# A nanobody on the helical face of a YolD-like protein

Target, a YolD-like protein from Gracilibacillus (possibly one domain of it): MHNDRGSIKWASLMLPEHVKILRDMWQEDETEAKKEIDEQQLEENAQILAESFFLKKKVAITYYNQNHYKTDHVAIIRIDRYNQTIRVENADLERITIPLENIWTVES

Binder, the starting nanobody (VHH): QVQLVESGGGLVQPRGSLRLSCAASGFTSPPLFESWYRQAPGKEREMVSTILVSSGRTNYSDSVKGRFTISRDNAKNTVYLHMNSLKPEDTAVYYCNAENIYEEPWGQGTQVTVSS

Here is the predicted structure of the unmutated complex.
């Protein structure tokens, strides 16, 4: 018999808590730890970004976005030294701002 | 501390030539861009020329294309502006500027005067 089951023992089949537990497990599987970038890598990335910006040439950027890395092929719209960010435009014409510290690699 | 020191300005006759120099010291990281700007009395500062340090690629404002050449001597950390076919409207204080991901220092400026 399930006297308190709707709240504790049987939440797994009938209660929203079971659905939430499964959803949380799926989101944890998608999470990647953010990698630390040292000064040398930061400067190497900046050189490629500056060249791509100057030449108006698209680049592939692998960057940390919320909880995982993604790679986009983008045009560099602006390099903001003061805020340590870049402004980019992807193939869908979406513009996003990426902190330099979130950029893992840049490939031209 | 980063320092940019311009030199080579002066008085020149129309259609004459000058070479400006900008010597850089004290950078802890290499510059990404080095540029020349100019400001005439009563006018806003305007870009003249820029060089991308990593590749040596250059660009120029329309008003100086074909007359001015920017170049860089990497061994001396010095950028040059070769100015030919000078006109009275080129009269201005010329500033060099450099930029890396940390800072954007400016030189003190050097006066170029083209007499009519």
């Amino acid at each position: 018999m399930h006297n308190d089951r709707g709240s504790i023992k049987w939440a797994s089949l009938m209660l929203p808590e079971h659905v939430k537990i499964l959803r949380d497990m799926w989101q944890e599987d998608e999470t990647e730890a953010k990698k630390e970038i040292d000064e040398q890598q930061l400067e190497e990335n900046a050189q490629i970004l500056a060249e791509s910006f100057f030449l108006k040439k698209k680049v592939a950027i692998t960057y940390y976005n919320q909880n995982h890395y993604k790679t986009d092929h983008v045009a560099i719209i602006r390099i903001d030294r003061y805020n340590q960010t870049i402004r980019v435009e992807n193939a869908d014409l979406e513009r996003i701002t990426i902190p330099l510290e979130n950029i893992w690699t840049v490939e031209s | 501390q980063v320092q940019l020191v311009e030199s080579g300005g002066g008085l020149v006759q129309p259609r004459g030539s000058l070479r400006l120099s900008c010597a850089a010291s004290g950078f802890t990281s290499p510059p990404l861009f080095e540029s020349w700007y100019r400001q005439a009395p009563g006018k806003e500062r305007e870009m003249v020329s820029t060089i991308l340090v990593s590749s040596g690629r250059t660009n120029y404002s329309d008003s100086v294309k074909g007359r001015f050449t920017i170049s860089r001597d990497n061994a001396k950390n010095t950028v040059y502006l070769h100015m030919n076919s000078l006109k009275p409207e080129d009269t201005a204080v010329y500033y060099c500027n450099a930029e890396n991901i940390y800072e954007e220092p400016w030189g003190q400026g050097t006066q170029v005067t083209v007499s009519s």

Both chains are numbered sequentially from their first residue. Everything below, structures and outcomes alike, was computed by a structure prediction model, and no experiment has tested it.

## The site

The target offers mostly helix. Leu42, Ala46, Ala50, Phe54 and Leu55 supply greasy surface, the acids Glu39, Glu43 and Glu51 lie among them, and Arg81 (in a loop) and Gln84 (in a strand) complete the site.

In the starting model, the binder's CDR1 placed Leu32 and Phe33 on the helical surface, with Ser29 hydrogen-bonded to target Glu43. CDR2 set Thr50, Leu52, Arg57 and Asn59 against target Phe54. In CDR3, Glu99 and Glu104 formed salt bridges with target Arg81, while Ile101 packed on target Leu42 and its backbone hydrogen-bonded to target Gln84.

Each variant below is compared with the parent, meaning the best design up to that point. Only a variant predicted to be better replaces it.

## The CDR3 acids and target Arg81

The first edit was Glu103→Ser. In the parent, this CDR3 glutamate made only slight contact with target Arg81. The edit is likely, relative to the parent, detrimental to binding the target, and the parent stayed. The model gave no trustworthy placement for Ser103. Losing a negative charge near an arginine may contribute, though so slight a contact explains little.

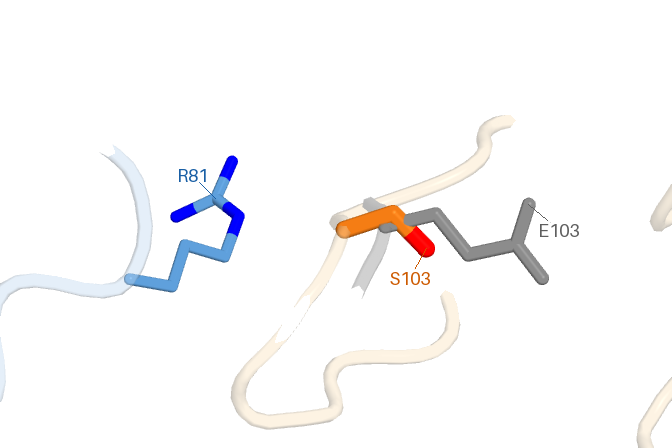
Close-up of Glu103→Ser with target Arg81; the old side chain is gray, the new one orange and the target blue. Only one of the repeated predictions is pictured each time, with dashes for its possible hydrogen bonds; only those that persist from model to model count as bonds in the text.

The next variant joined Ser29→Asn + Glu99→Tyr. Ser29, in CDR1, hydrogen-bonded to target Glu43; Glu99, in CDR3, held a salt bridge with target Arg81. After both edits, the binder is predicted to show a loss in affinity relative to the parent, which was kept. Neither new side chain could be placed reliably. Tyrosine cannot replace glutamate's charge opposite Arg81, a plausible cause, but the pair does not separate the two effects.

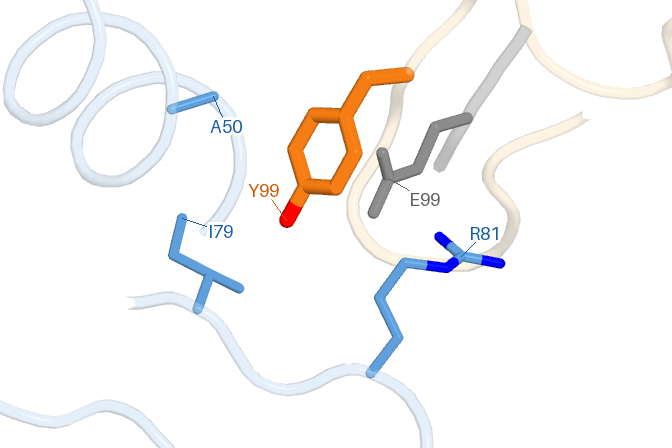
Close-up of Glu99→Tyr with target Ala50, Ile79 and Arg81.

Glu104→Ser removed the other CDR3 acid that formed a salt bridge with target Arg81. The complex formed by the target and this variant is likely no different from the parent's, so the parent carried on. Ser104 merely grazed Arg81. Glu99 also paired with that arginine in the parent, which may be why the loss was tolerated.

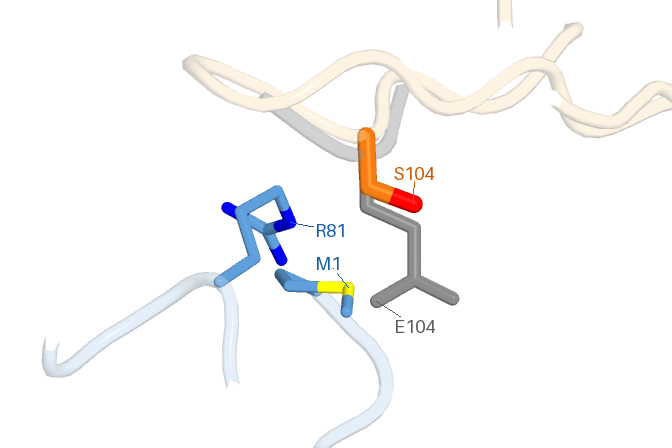
Close-up of Glu104→Ser with target Met1 and Arg81.

## CDR3 from Glu99 to Tyr102, with Leu52 beside it

Ile101→Leu changed the CDR3 residue that packed on target Leu42 and hydrogen-bonded through its backbone to target Gln84. The edit is predicted to be neutral for binding, and the parent was unchanged. Leu101 kept both contacts and added target Ala46. The two side chains are equally greasy and similar in size, consistent with the small effect.

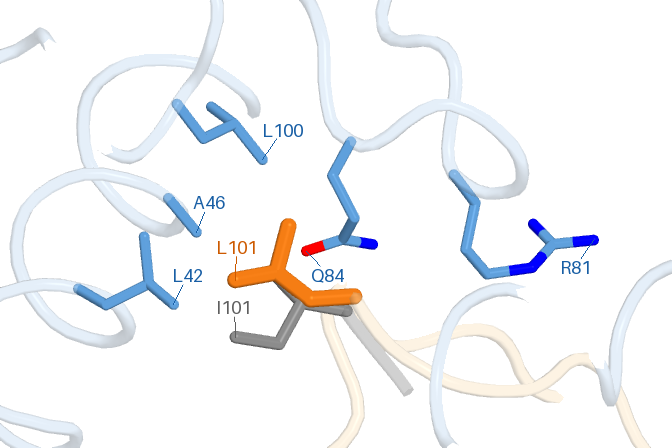
Close-up of Ile101→Leu, the old binder laid onto the new pose, with target Leu42, Ala46, Arg81, Gln84 and Leu100.

Glu99→Arg returned to the salt bridge with target Arg81, this time reversing the binder's charge. As a result, affinity is predicted to decrease, and the parent stayed in place. No dependable pose emerged. Two positive charges repel, the likely reason; like tyrosine, arginine also gives up the acid.

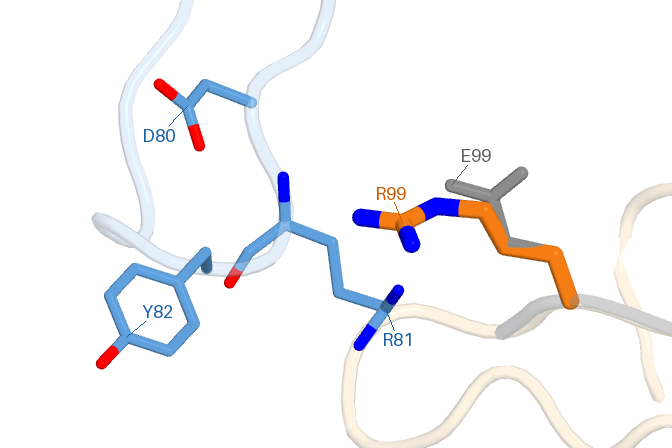
Close-up of Glu99→Arg, the variant laid onto the earlier design's pose, with target Asp80, Arg81 and Tyr82.

Leu52→Gln + Tyr102→Thr altered two loops. Leu52, in CDR2, packed on target Ala50, Glu51 and Phe54; Tyr102, in CDR3, lightly touched target Glu39, Leu42, Glu43 and Arg81. The paired edits are likely, relative to the parent, detrimental to binding the target, and were not carried forward. The model could not settle either residue. Glutamine is a poorer partner than leucine for Phe54, but the shares of the two edits remain unknown.

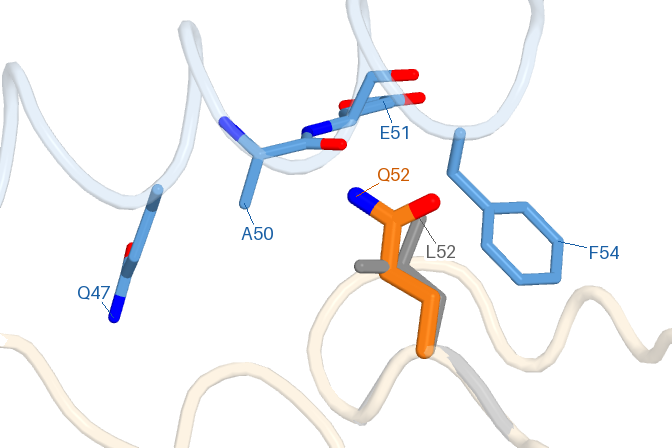
Close-up of Leu52→Gln, the variant laid onto the earlier design's pose, with target Gln47, Ala50, Glu51 and Phe54.

Asn100→Asp put an acid at a CDR3 position that only skimmed target Arg81. After this edit, the binder is predicted to show a loss in affinity relative to the parent, which remained the reference. Asp100 had no reliable pose. A negative charge might have been expected to suit Arg81, so the contacts do not explain the result.

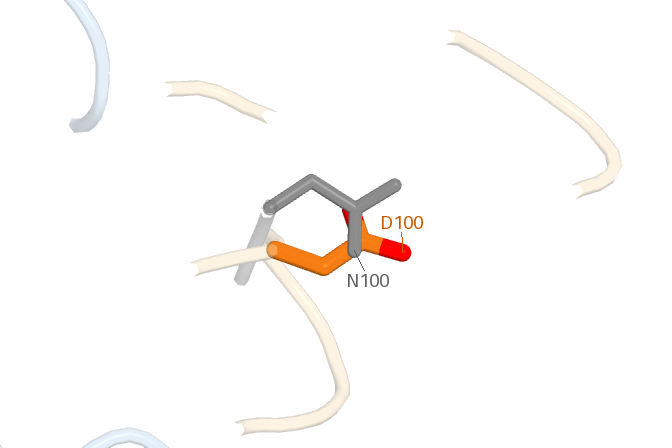
Close-up of Asn100→Asp; no target residue is close enough to be drawn.

## CDR2 at Phe54, and the CDR3 tip

Arg57→Asn + Ile101→Leu came next. Arg57, in CDR2, packed on target Phe54 and Leu55; Ile101 had its contacts with target Leu42 and Gln84. The complex formed by the target and this variant is likely tighter than the parent's, and it became the new parent. Asn57 kept both neighbors, and Leu101 again added target Ala46. Leucine alone had been predicted neutral, which points toward Asn57, or the combination, as the source of the gain. The unchanged contacts at 57 do not say why.

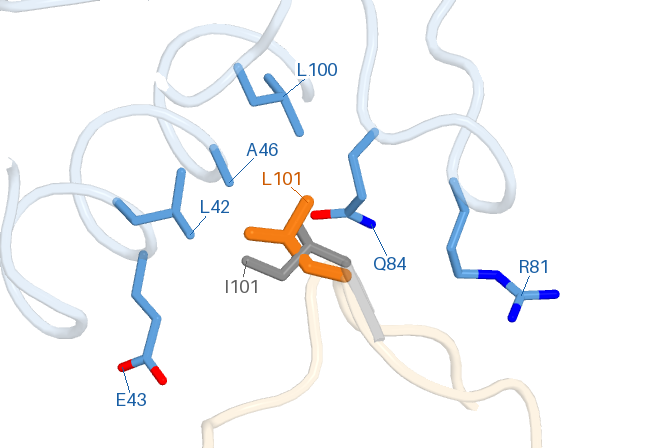
Close-up of Ile101→Leu with target Leu42, Glu43, Ala46, Arg81, Gln84 and Leu100.

Leu52→Lys tested a charge where leucine packed on target Ala50, Glu51 and Phe54. The edit is predicted to hurt binding badly, and the parent held its place. Lys52 had no credible position. Burying a charged group against greasy Ala50 and Phe54 is costly, and nearby Glu51 evidently did not compensate.

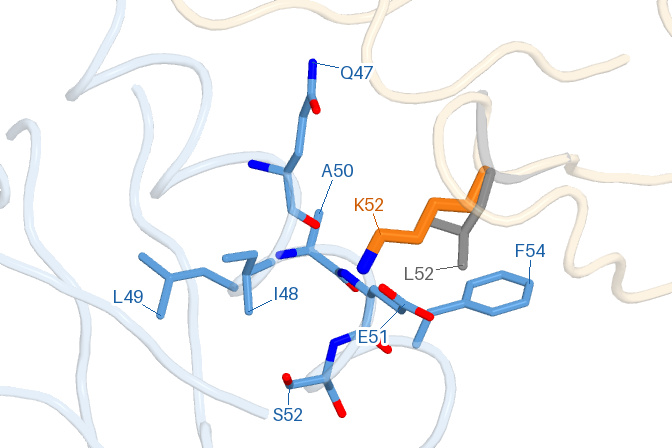
Close-up of Leu52→Lys, the variant laid onto the earlier design's pose, with target Gln47, Ile48, Leu49, Ala50, Glu51, Ser52 and Phe54.

Asn57→Gln + Asn100→Leu lengthened one CDR2 side chain and made one CDR3 side chain greasy. Asn57 packed on target Phe54 and Leu55; Asn100 just reached target Arg81. As a result of the two edits, affinity is predicted to decrease sharply, and the parent was retained. Neither residue was confidently placed, so the contacts offer no explanation and the damage cannot be assigned to either edit.

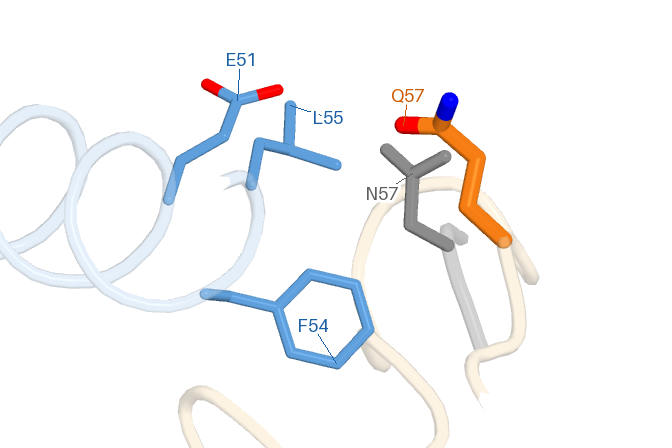
Close-up of Asn57→Gln with target Glu51, Phe54 and Leu55.

Tyr102→Gly stripped the side chain from a CDR3 tyrosine that made light contact with target Glu39, Leu42 and Arg81. The edit is likely, relative to the parent, strongly detrimental to binding the target, and the parent was kept. No sound pose was found. Glycine loses the whole aromatic ring and may leave the loop more flexible, so Tyr102 appears to matter more than its light contacts suggest.

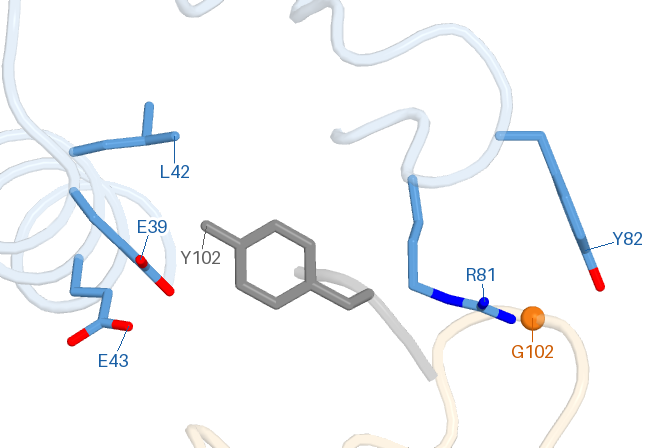
Close-up of Tyr102→Gly, the variant laid onto the earlier design's pose, with target Glu39, Leu42, Glu43, Arg81 and Tyr82.

## CDR1 along the helix, with Leu52

Ser29→Ala removed the hydroxyl of a CDR1 serine that hydrogen-bonded to and packed on target Glu43. After this edit, the binder is predicted to show parity in affinity with the parent, which was left as it was. Ala29 still packed on Glu43, so the hydrogen bond seems to contribute little.

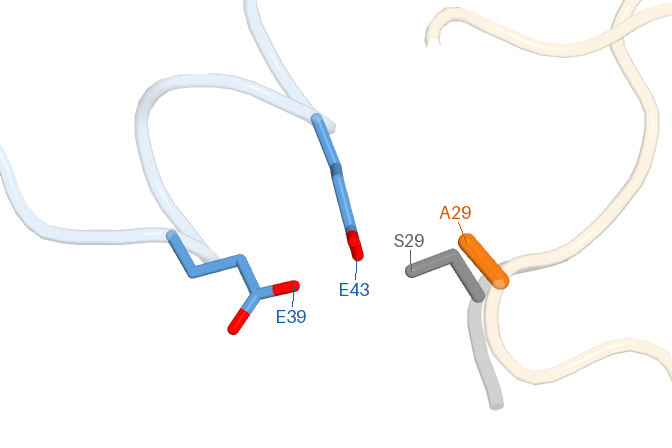
Close-up of Ser29→Ala with target Glu39 and Glu43.

Pro30→Leu + Leu52→Ile paired CDR1 with CDR2. Pro30 lightly touched target Glu43 and Gln47; Leu52 packed on target Ala50, Glu51 and Phe54. The complex formed by the target and this variant is likely looser than the parent's, and the parent stood. Leu30 grazed only Gln47, Ile52 lost Ala50, and Asn57 lost Phe54. Leu101 gained Glu43, and Tyr102 gained a hydrogen bond to Glu39. The lost greasy contacts may outweigh these gains, but the edits were not separated.

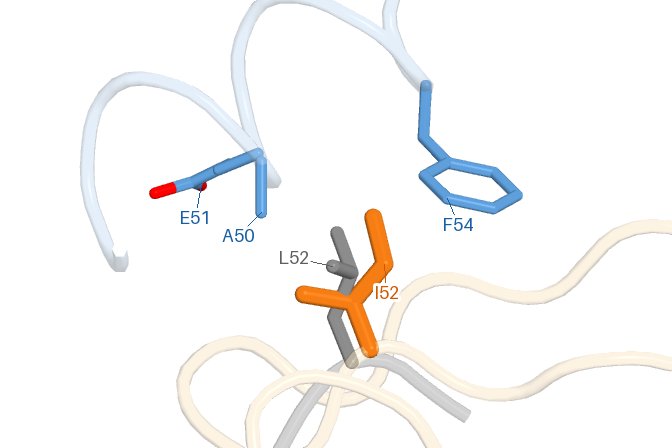
Close-up of Leu52→Ile with target Ala50, Glu51 and Phe54.

Leu32→Phe + Asn100→Val enlarged a CDR1 side chain that packed on target Ala46, Gln47 and Ala50, and replaced the CDR3 asparagine that skimmed target Arg81. The pair is predicted to hurt binding severely, and the parent was not replaced. With neither residue reliably placed, a phenylalanine too bulky for its surroundings is only one possibility, and valine may share the blame.

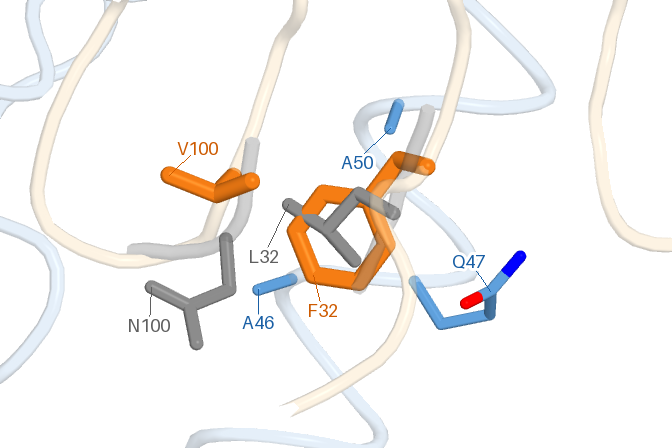
Close-up of Leu32→Phe + Asn100→Val with target Ala46, Gln47 and Ala50.

Leu32→Val instead shortened that CDR1 leucine and its reach over target Ala46, Gln47 and Ala50. As a result, affinity is predicted to decrease, and the parent remained. Val32 contacted Gln47, Ala50 and Glu51, but not Ala46. Elsewhere, Leu52 exchanged Ala50 for Leu55, and Asn57 lost both Phe54 and Leu55. Leu101 gained Leu49, and the backbone of Asn100 hydrogen-bonded to Arg81. The smaller valine probably fills the space less well.

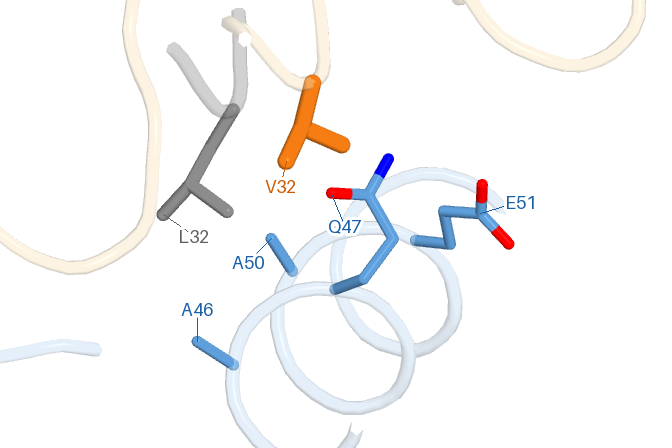
Close-up of Leu32→Val with target Ala46, Gln47, Ala50 and Glu51.

Phe33→Ile + Leu52→Phe exchanged greasy side chains in CDR1 and CDR2. Phe33 packed on target Ala50 and Phe54; Leu52 covered target Ala50, Glu51 and Phe54. The two edits are likely, relative to the parent, detrimental to binding the target, and the parent continued. Ile33 kept its neighbors, while Phe52 traded Ala50 for Leu55. New hydrogen bonds joined Ser55 and Asn57 to Glu51, and the backbone of Asn100 to Arg81. However, Ser29 lost its bond to Glu43, and Asn57 lost Phe54 and Leu55. Those losses may explain the result, without showing which edit caused it.

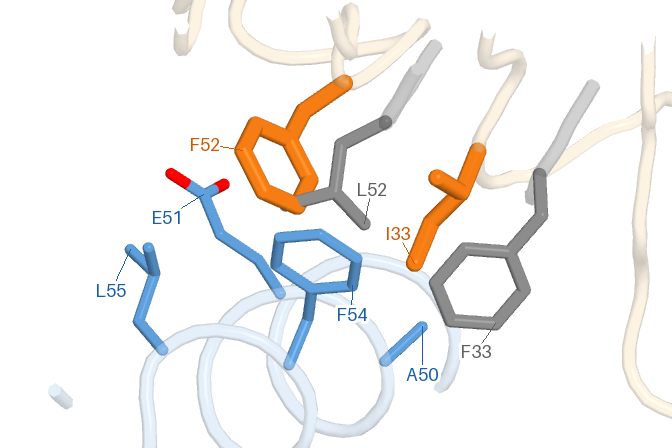
Close-up of Phe33→Ile + Leu52→Phe with target Ala50, Glu51, Phe54 and Leu55.

## CDR3 at Leu42, and CDR2 at Glu51

Leu101→Asp placed an acid where leucine packed on target Leu42 and Ala46 and its backbone bonded to Gln84. After this edit, the binder is predicted to show a large loss in affinity relative to the parent, which was preserved. Asp101 had no trustworthy pose. A charged side chain is a poor match for greasy Leu42 and Ala46, the likely reason.

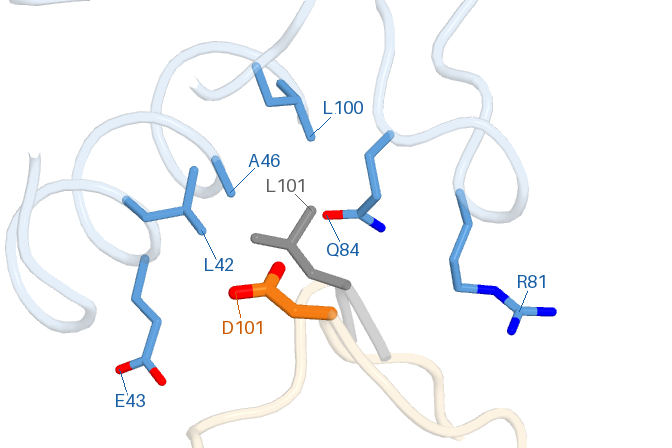
Close-up of Leu101→Asp, the variant laid onto the earlier design's pose, with target Leu42, Glu43, Ala46, Arg81, Gln84 and Leu100.

Asn100→Thr kept an uncharged, polar side chain at the CDR3 position that skimmed target Arg81. The complex formed by the target and this variant is likely tighter than the parent's, and it became the new parent. Thr100 still only skimmed Arg81. The changes lay elsewhere: Pro30 packed on Glu43, and Tyr102 packed on and hydrogen-bonded to Glu39. The benefit may therefore be indirect.

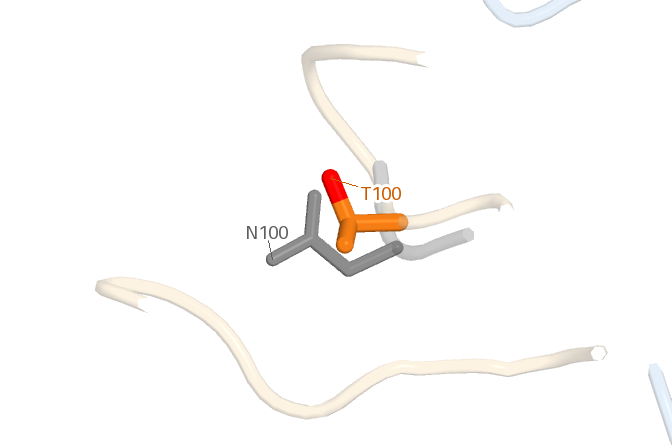
Close-up of Asn100→Thr; no target residue is close enough to be drawn.

Ser55→Leu enlarged a CDR2 residue that lightly touched target Glu51. The edit is predicted to help binding, and the variant became the parent. Leu55 of the binder packed on Glu51, and the binder's Ser54 gained Gln47, while Leu52 gave up Ala50. The larger side chain probably adds contact surface.

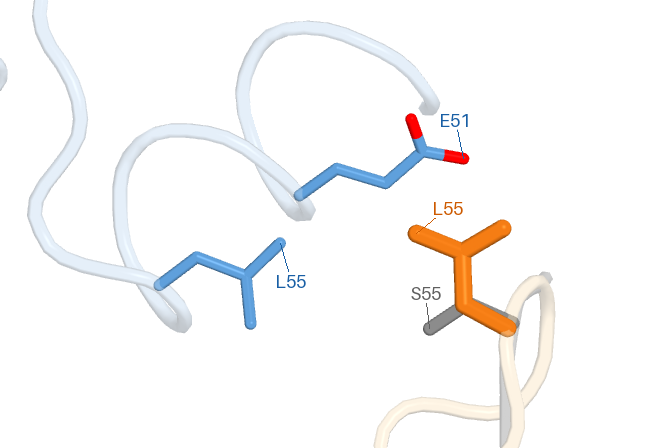
Close-up of Ser55→Leu with target Glu51 and Leu55.

## The final design

The best design carries Arg57→Asn, Ile101→Leu, Asn100→Thr and Ser55→Leu, and is predicted to bind far better than the starting nanobody.

Final binder: QVQLVESGGGLVQPRGSLRLSCAASGFTSPPLFESWYRQAPGKEREMVSTILVSLGNTNYSDSVKGRFTISRDNAKNTVYLHMNSLKPEDTAVYYCNAETLYEEPWGQGTQVTVSS

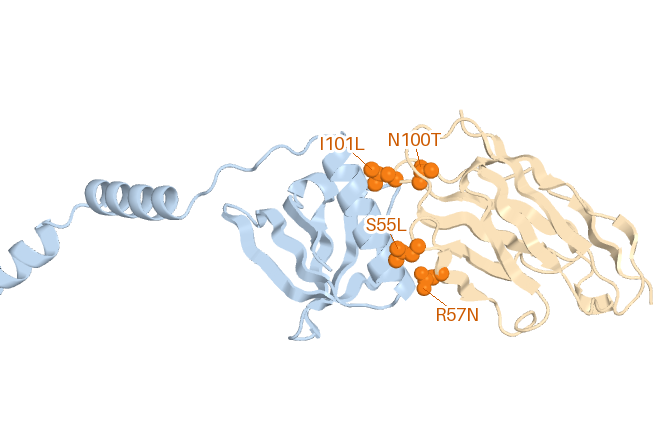
The whole final complex, target pale blue and binder pale orange, with side chains that differ from the start shown as orange spheres.

## What this target wants from a binder

The predictions favor greasy side chains of the right size over the target's helix. Leucine at binder position 32 outranked valine, and phenylalanine also fared worse, though alongside another edit. At 52, lysine alone was strongly disfavored; glutamine, isoleucine and phenylalanine also lost, but each came with a second change. Position 101 accepts isoleucine or leucine against target Leu42, but not aspartate. Leucine at 55 adds useful contact at Glu51.

Around target Arg81, the predictions favor keeping Glu99 and Glu103. Serine at 104 was tolerated in the starting design, but Glu104 holds the salt bridge in the final model, so its removal there is untested. Tyr102 is worth keeping, since glycine was strongly disfavored. Its hydrogen bond to target Glu39 is no guarantee of success, as it also appeared in a weaker variant.

Threonine suits position 100 and aspartate does not; leucine and valine failed only in company. Asparagine at 57 looks favorable, with the doubt that it arrived beside Leu101. The hydrogen bond from Ser29 appears dispensable. Above all, the predictions advise against placing charge on the greasy patch or losing the acids at 99 and 103.